User: The target is Dinitrogenase iron-molybdenum cofactor, from bacteria.

Target sequence: MKAAIATEGSRVAQHFGRCPHFTIVEIEGGSVISQERVVNPRAGPGSLPQFLKSQGIGLIICGGMGERAQVFFKQMGIDIILGVTGTIDEVVDNLTAGKLSGGKSLCPKGGGETVEPCDGKEER

Starting minibinder: SNVNIAALNEKALIRLMLEEYPEFVELFREFVRDNGYSEDEMTEEAFWEHYDDFMKWIERKKREARQ

Predicted starting complex, target first:
């Protein structure tokens, strides 16, 4: 099973589409087979779904993701764990131990019943 | 673009993006131009930011094609 962890520095990125890197982790039988940090390609509109499919990703892990992107990836057959914080090492350890706990999207703007995308531009 | 807009729903858009990426990019570029945005909006972030407006634009184009 392959997972893509939205990555900023050594930590899980709060915004799926704005993260500078992904950590691609392959896990088999509770063991990490490979772990690689890759640059978010940012090659143009729609390039991230295409990239993740080309990598064979079955799971996305991040702090937050807009509802439109969530629907999009679910239609692609990609599972999503939201509300994840901590270091990449902690997340990988939890993932290999059986499961990460997930929650609601961690979109710092919008509050309440917002429909604003987590990967939209922030205003100053 | 060579996209059959009349048949384009969300599943077909996903297929276009994953399997015919150059055609998808040109479709999104048409949206960008029609809405007065610049080439600077040809980004991943802009796609997600404008997704709802892009889908509304597609629906409008489908209605125009039926005339």
């Amino acid at each position: 099973m392959k997972a893509a962890i939205a990555t900023e520095g050594s930590r899980v990125a709060q915004h799926f589409g704005r993260c500078p890197h992904f950590t691609i982790v392959e896990i088999e039988g509770g063991s990490v087979i490979s772990q690689e940090r890759v640059v978010n390609p940012r090659a143009g509109p729609g390039s991230l779904p295409q990239f993740l499919k080309s990598q064979g990703i079955g799971l996305i892990i991040c702090g937050g993701m807009g509802e439109r992107a969530q629907v999009f990836f679910k239609q692609m057959g990609i599972d999503i764990i939201l509300g994840v914080t901590g270091t990449i090492d902690e997340v990988v350890d939890n993932l290999t131990a059986g499961k990460l706990s997930g929650g609601k999207s961690l979109c710092p703007k919008g509050g309440g019943e917002t429909v604003e995308p987590c990967d939209g531009k922030e205003e100053r | 673009s060579n996209v059959n807009i009349a048949a384009l729903n969300e599943k077909a858009l996903i297929r276009l993006m994953l399997e015919e990426y150059p055609e998808f990019v040109e479709l999104f570029r048409e949206f960008v131009r029609d809405n007065g945005y610049s080439e600077d909006e040809m980004t991943e972030e802009a796609f997600w930011e404008h997704y709802d407006d892009f889908m509304k634009w597609i629906e409008r184009k489908k209605r125009e094609a039926r005339q």

Reply: All structures and binding outcomes here are computed, and none is measured.

User: The first step is W48F, in the binder's third helix, where tryptophan rests against the target's P49, A69 and F72. What happens?

Reply: The edit underperforms in silico, so the start remains the working design. Phenylalanine keeps those contacts and adds the target's R68 and F73, but binder Y21 and E44 each lose a hydrogen bond. The smaller ring may seat the binder differently.

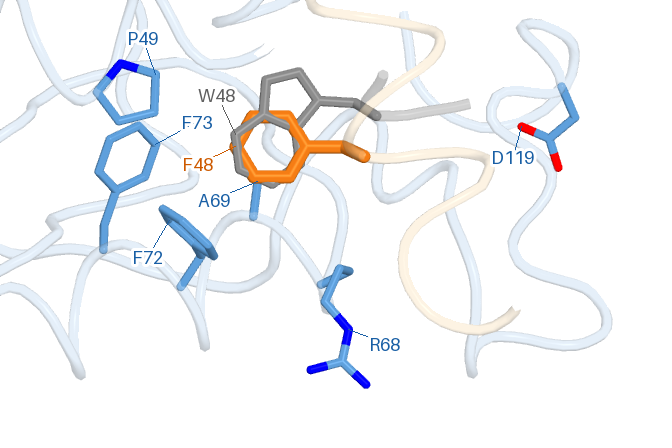
W48F near target P49, A69 and F72, with the old side chain gray, the new one orange and target residues blue. In every panel, a dashed line is a polar contact in that particular model; some don't hold up in repeat predictions, and the text doesn't count them.

User: What about M55Y, further along that helix, where methionine makes no lasting contact with the target?

Reply: It is predicted to be advantageous and joins the working design. Tyrosine lies against the target's R68 and hydrogen-bonds to it, while the salt bridge to R68 passes from binder D52 to E10. A ring with a polar tip probably suits arginine's flat, charged end.

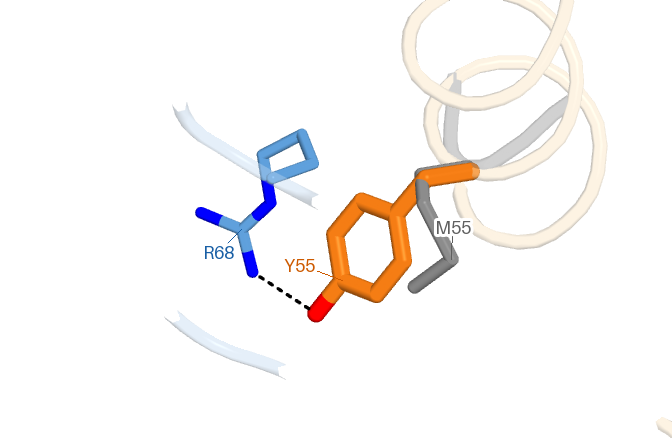
M55Y beside target R68, with the old binder superimposed on the new pose.

User: In the first helix, L18 touches the target's P49, Q50, K53 and M76, and its backbone hydrogen-bonds to Q50. How does L18Y fare?

Reply: This variant is less likely to bind, by the model, so leucine stays. Tyrosine has the same neighbors, but the backbone bond disappears, as does binder E10's hydrogen bond to target Q75. Its bulk may nudge the helix out of place.

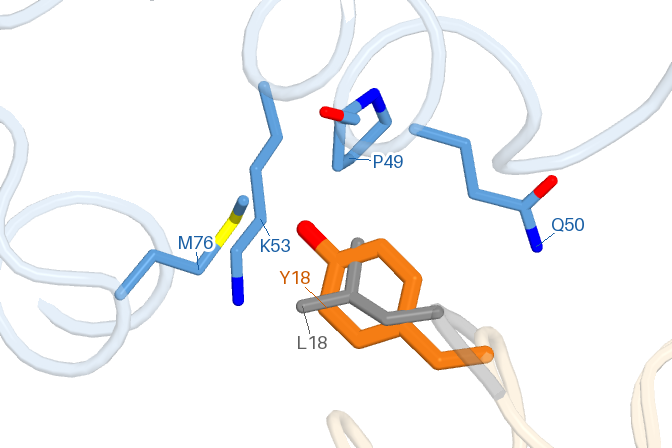
L18Y among target P49, Q50, K53 and M76.

User: Y55 leans on target R68 and hydrogen-bonds to it. What does Y55F do?

Reply: It underperforms in silico and is dropped. Phenylalanine still meets R68 but cannot form the hydrogen bond. Since only the hydroxyl is removed, that bond probably supplies part of tyrosine's benefit.

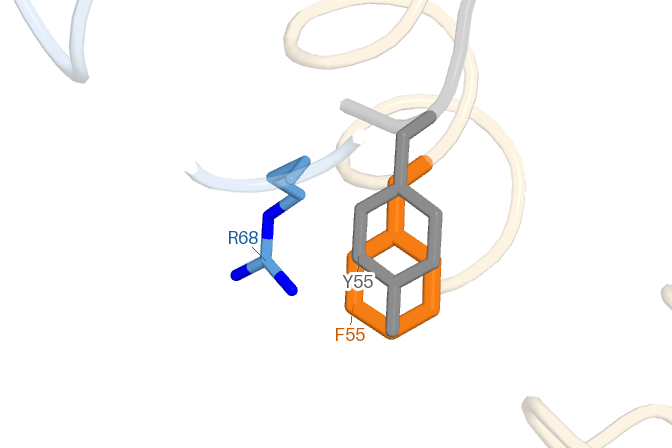
Y55F next to target R68.

User: In the working design, W48 sits among the target's F16, G17, P49, A69, F72 and F73. And W48L?

Reply: The predicted damage is severe, and tryptophan stays. No reliable bound arrangement emerges. Leucine is greasy too, but probably too small to fill this hydrophobic pocket.

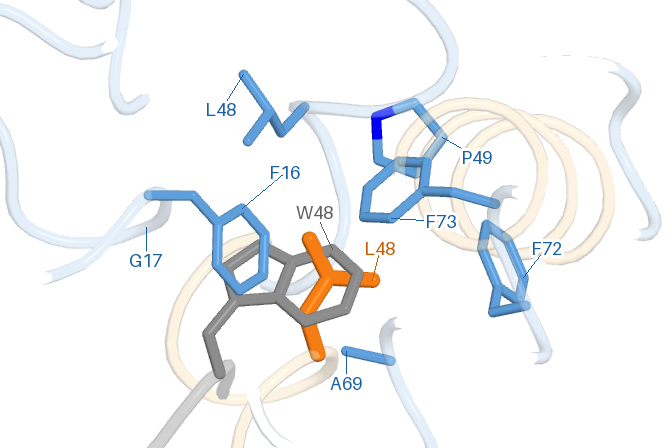
W48L, overlaid on the earlier design's pose, near target F16, P49, F72 and F73.

User: How about W48Y, facing those same target residues?

Reply: By the model, it is far less likely to bind, so it is set aside. Its placement on the target is uncertain too. Tyrosine lacks tryptophan's breadth and may bring a hydroxyl into nonpolar surroundings.

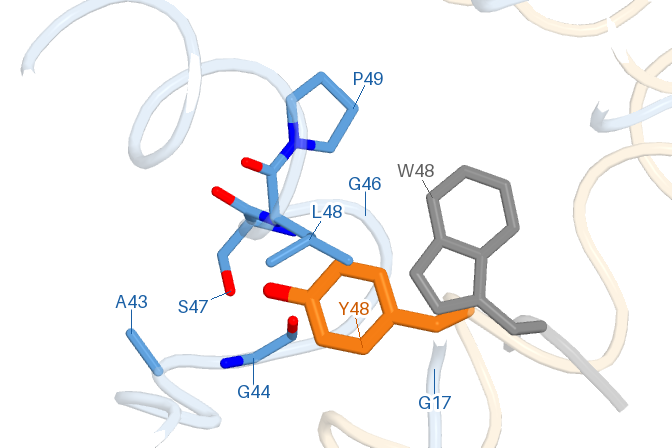
W48Y, overlaid on the earlier design's pose, near target G17, L48 and P49.

User: F28, in the second helix, rests on the target's P45. What comes of F28Y?

Reply: It outperforms the working design in silico and is carried forward. Tyrosine keeps the P45 contact, a common pairing of aromatic ring and proline, while binder E45 loses its salt bridge to target R42. These contacts do not explain the gain.

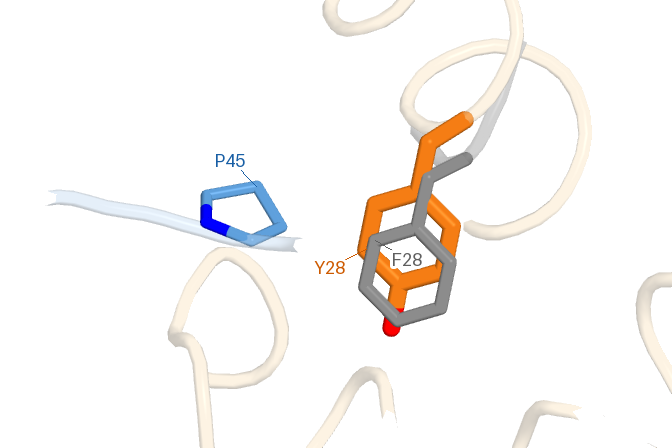
F28Y beside target P45.

User: With Y28 in place, W48 touches the target's F16, P49, A69, F72 and F73. What does W48F do here?

Reply: It is predicted to be highly damaging, and tryptophan remains. The binder has no dependable position on the target, so new contacts cannot be read. A single ring probably fills the pocket too poorly.

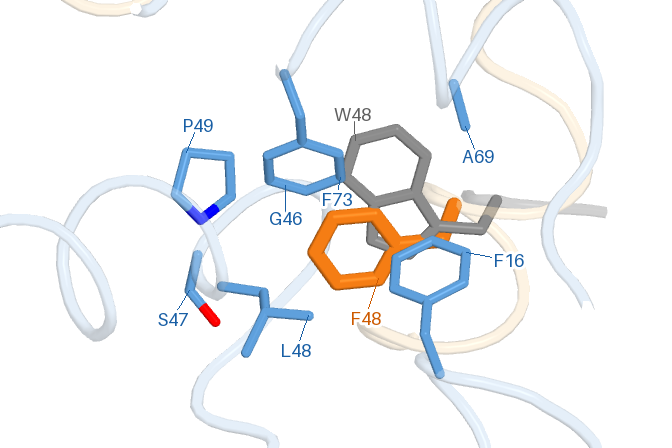
W48F, overlaid on the earlier design's pose, near target F16, P49, A69 and F73.

User: The next step is Y51R. This third-helix tyrosine lies against the target's R68, A69 and F72.

Reply: The variant underperforms badly in silico and is discarded. The model cannot place it with confidence. Arginine gives up the aromatic ring and would bring positive charge near the target's R68, both plausible costs.

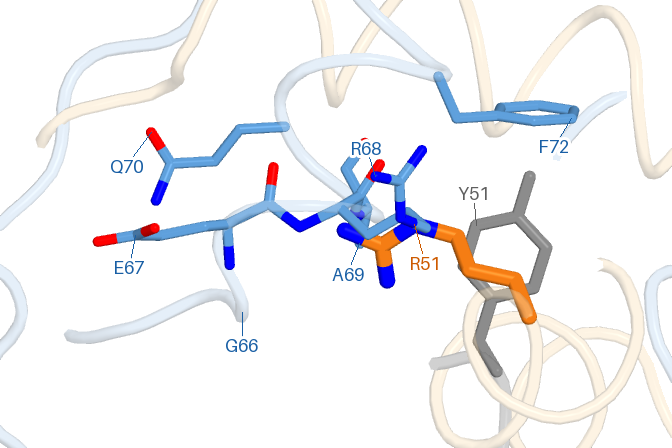
Y51R, overlaid on the earlier design's pose, near target R68, A69 and F72.

User: Binder E44 nestles against the target's G46, S47 and L48, hydrogen-bonding to their backbone and to the S47 side chain. What about E44D?

Reply: The result is more likely to bind, by the model, and becomes the working design. Aspartate keeps only the backbone hydrogen bonds to G46 and S47. Fewer contacts leave the gain unexplained, though a shorter, less flexible acid may be easier to hold where this target loop turns into a helix.

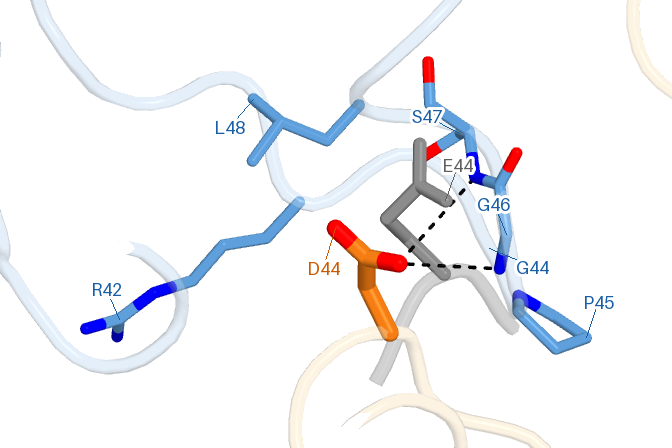
E44D beside target G46, S47 and L48.

User: H50, in the third helix, has no persistent target contact. Does H50K matter?

Reply: It underperforms in silico, so histidine stays. Lysine makes no lasting contact either, while binder I14 and Y21 pick up target M76 and Q50. Nothing in these contacts accounts for the decline.

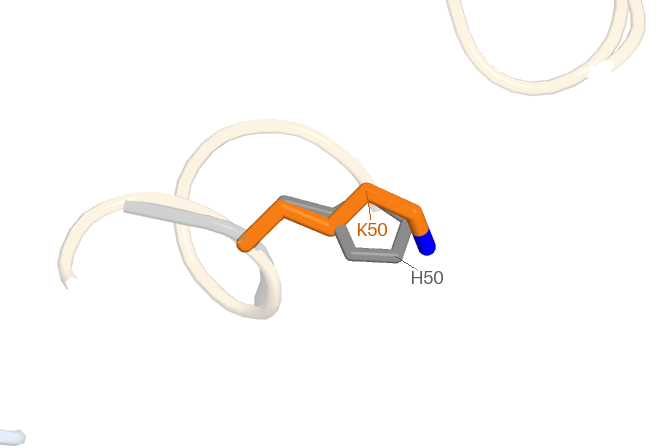
H50K, with no target residue near enough to draw.

User: And Y55M, replacing the tyrosine that lies along target R68 and hydrogen-bonds to it?

Reply: The model makes this reversal much less likely to bind, and tyrosine is retained. Methionine does not engage the target, and binder F24 and F47 slip off target G46. Alongside Y55F, this suggests that both ring and hydroxyl contribute.

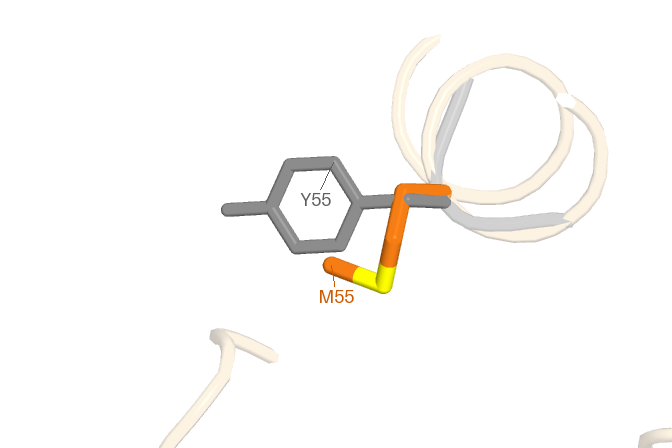
Y55M, with the old binder superimposed on the new pose and no target residue near enough to draw.

User: V25, in the second helix, only grazes the target's P45. How does V25S do?

Reply: The edit is predicted to be damaging and is left out. Serine makes no steady target contact, and binder Y21 loses touch with target S47. Valine may help support the binder's own packing beside this loop.

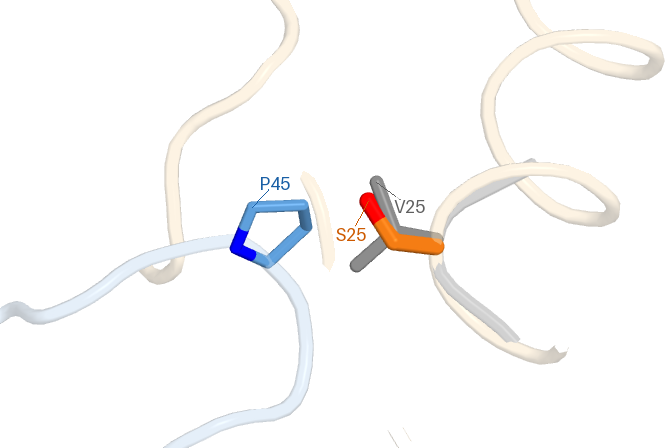
V25S near target P45.

User: Its neighbor F24 covers the target's G46. What follows from F24R?

Reply: In silico it underperforms by a wide margin, so phenylalanine stays. Arginine still touches G46 and adds a hydrogen bond to the backbone of target P45, but binder M17 leaves G46 and E10 loses its salt bridge to target R68. The new bond probably cannot replace a hydrophobic ring's support of the interface.

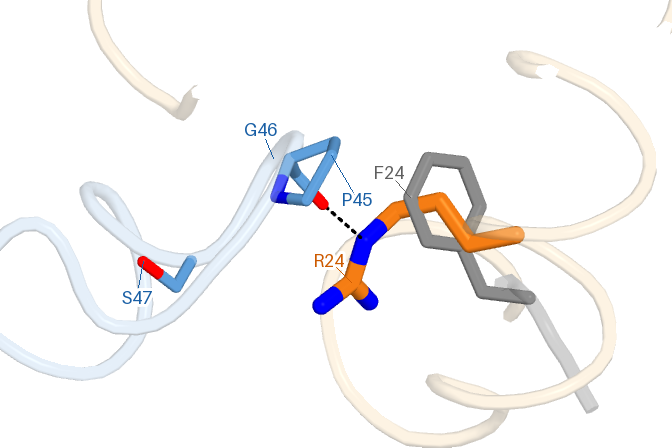
F24R beside target P45, G46 and S47.

User: With D44 present, W48 still contacts the target's F16, P49, A69, F72 and F73. What is the outcome of W48F now?

Reply: Heavy damage is predicted, and the working design is unchanged. Phenylalanine stays in the pocket but no longer reaches F16, and binder E10 and L18 lose their bonds to target R68 and Q50. Every replacement tried here points to a need for tryptophan's larger ring system.

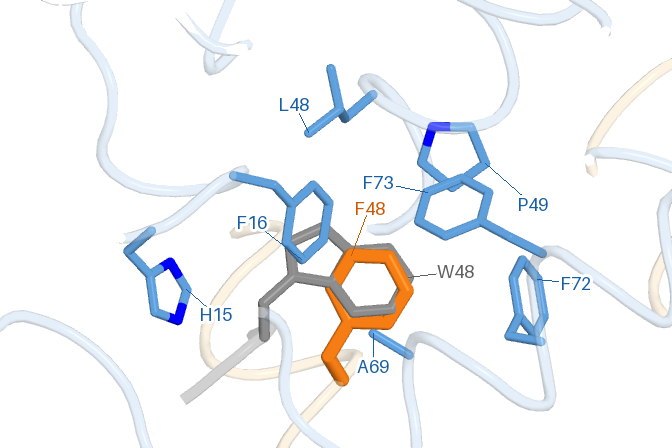
W48F among target F16, P49, A69, F72 and F73.

User: What about Y51L, where tyrosine meets the target's R68, A69 and F72?

Reply: This design is far less likely to bind, by the model, and tyrosine is kept. Leucine touches the same residues, but the hydrogen bonds from binder Y55 to target R68 and from E10 to target Q75 vanish. Together with Y51R, this suggests that the ring helps organize the surrounding contacts.

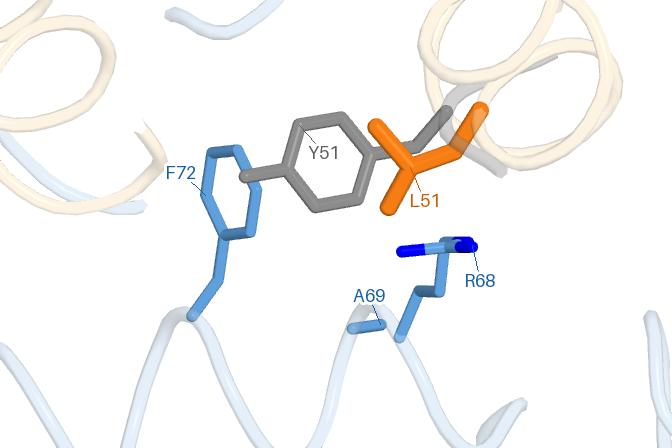
Y51L beside target R68, A69 and F72.

User: Which design is best overall?

Reply: The one carrying F28Y, E44D and M55Y. It greatly outperforms the start in silico, and its interface is confidently predicted.

Its sequence: SNVNIAALNEKALIRLMLEEYPEFVELYREFVRDNGYSEDEMTDEAFWEHYDDFYKWIERKKREARQ

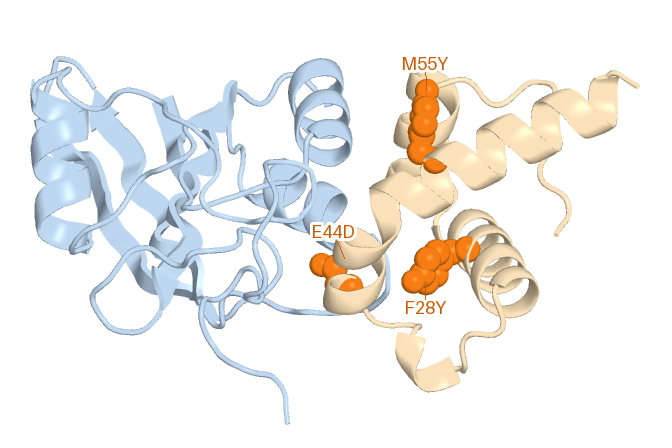
The final complex, with the target pale blue, the binder pale orange and side chains differing from the start as orange spheres.

User: What does this target want from a binder?

Reply: The predictions favor tryptophan at binder position 48, filling the pocket formed by target F16, P49, A69, F72 and F73. Around target R68, they favor tyrosines at 51 and 55, the latter supplying a hydrogen bond.

At the target's P45 to S47 stretch, they favor phenylalanine at binder position 24, tyrosine at 28 and a short acid at 44 to meet the backbone. Leucine at 18 suits the patch around target Q50 and M76. Binder E10, I14, M17, Y21 and F47 also line the modelled interface, though no step tests them.

The predictions argue against smaller residues at 48, arginine at 24 or 51, leucine at 51, tyrosine at 18 and removing the hydroxyl at 55. They also favor leaving V25 and H50 in place, although these make little or no contact with the target.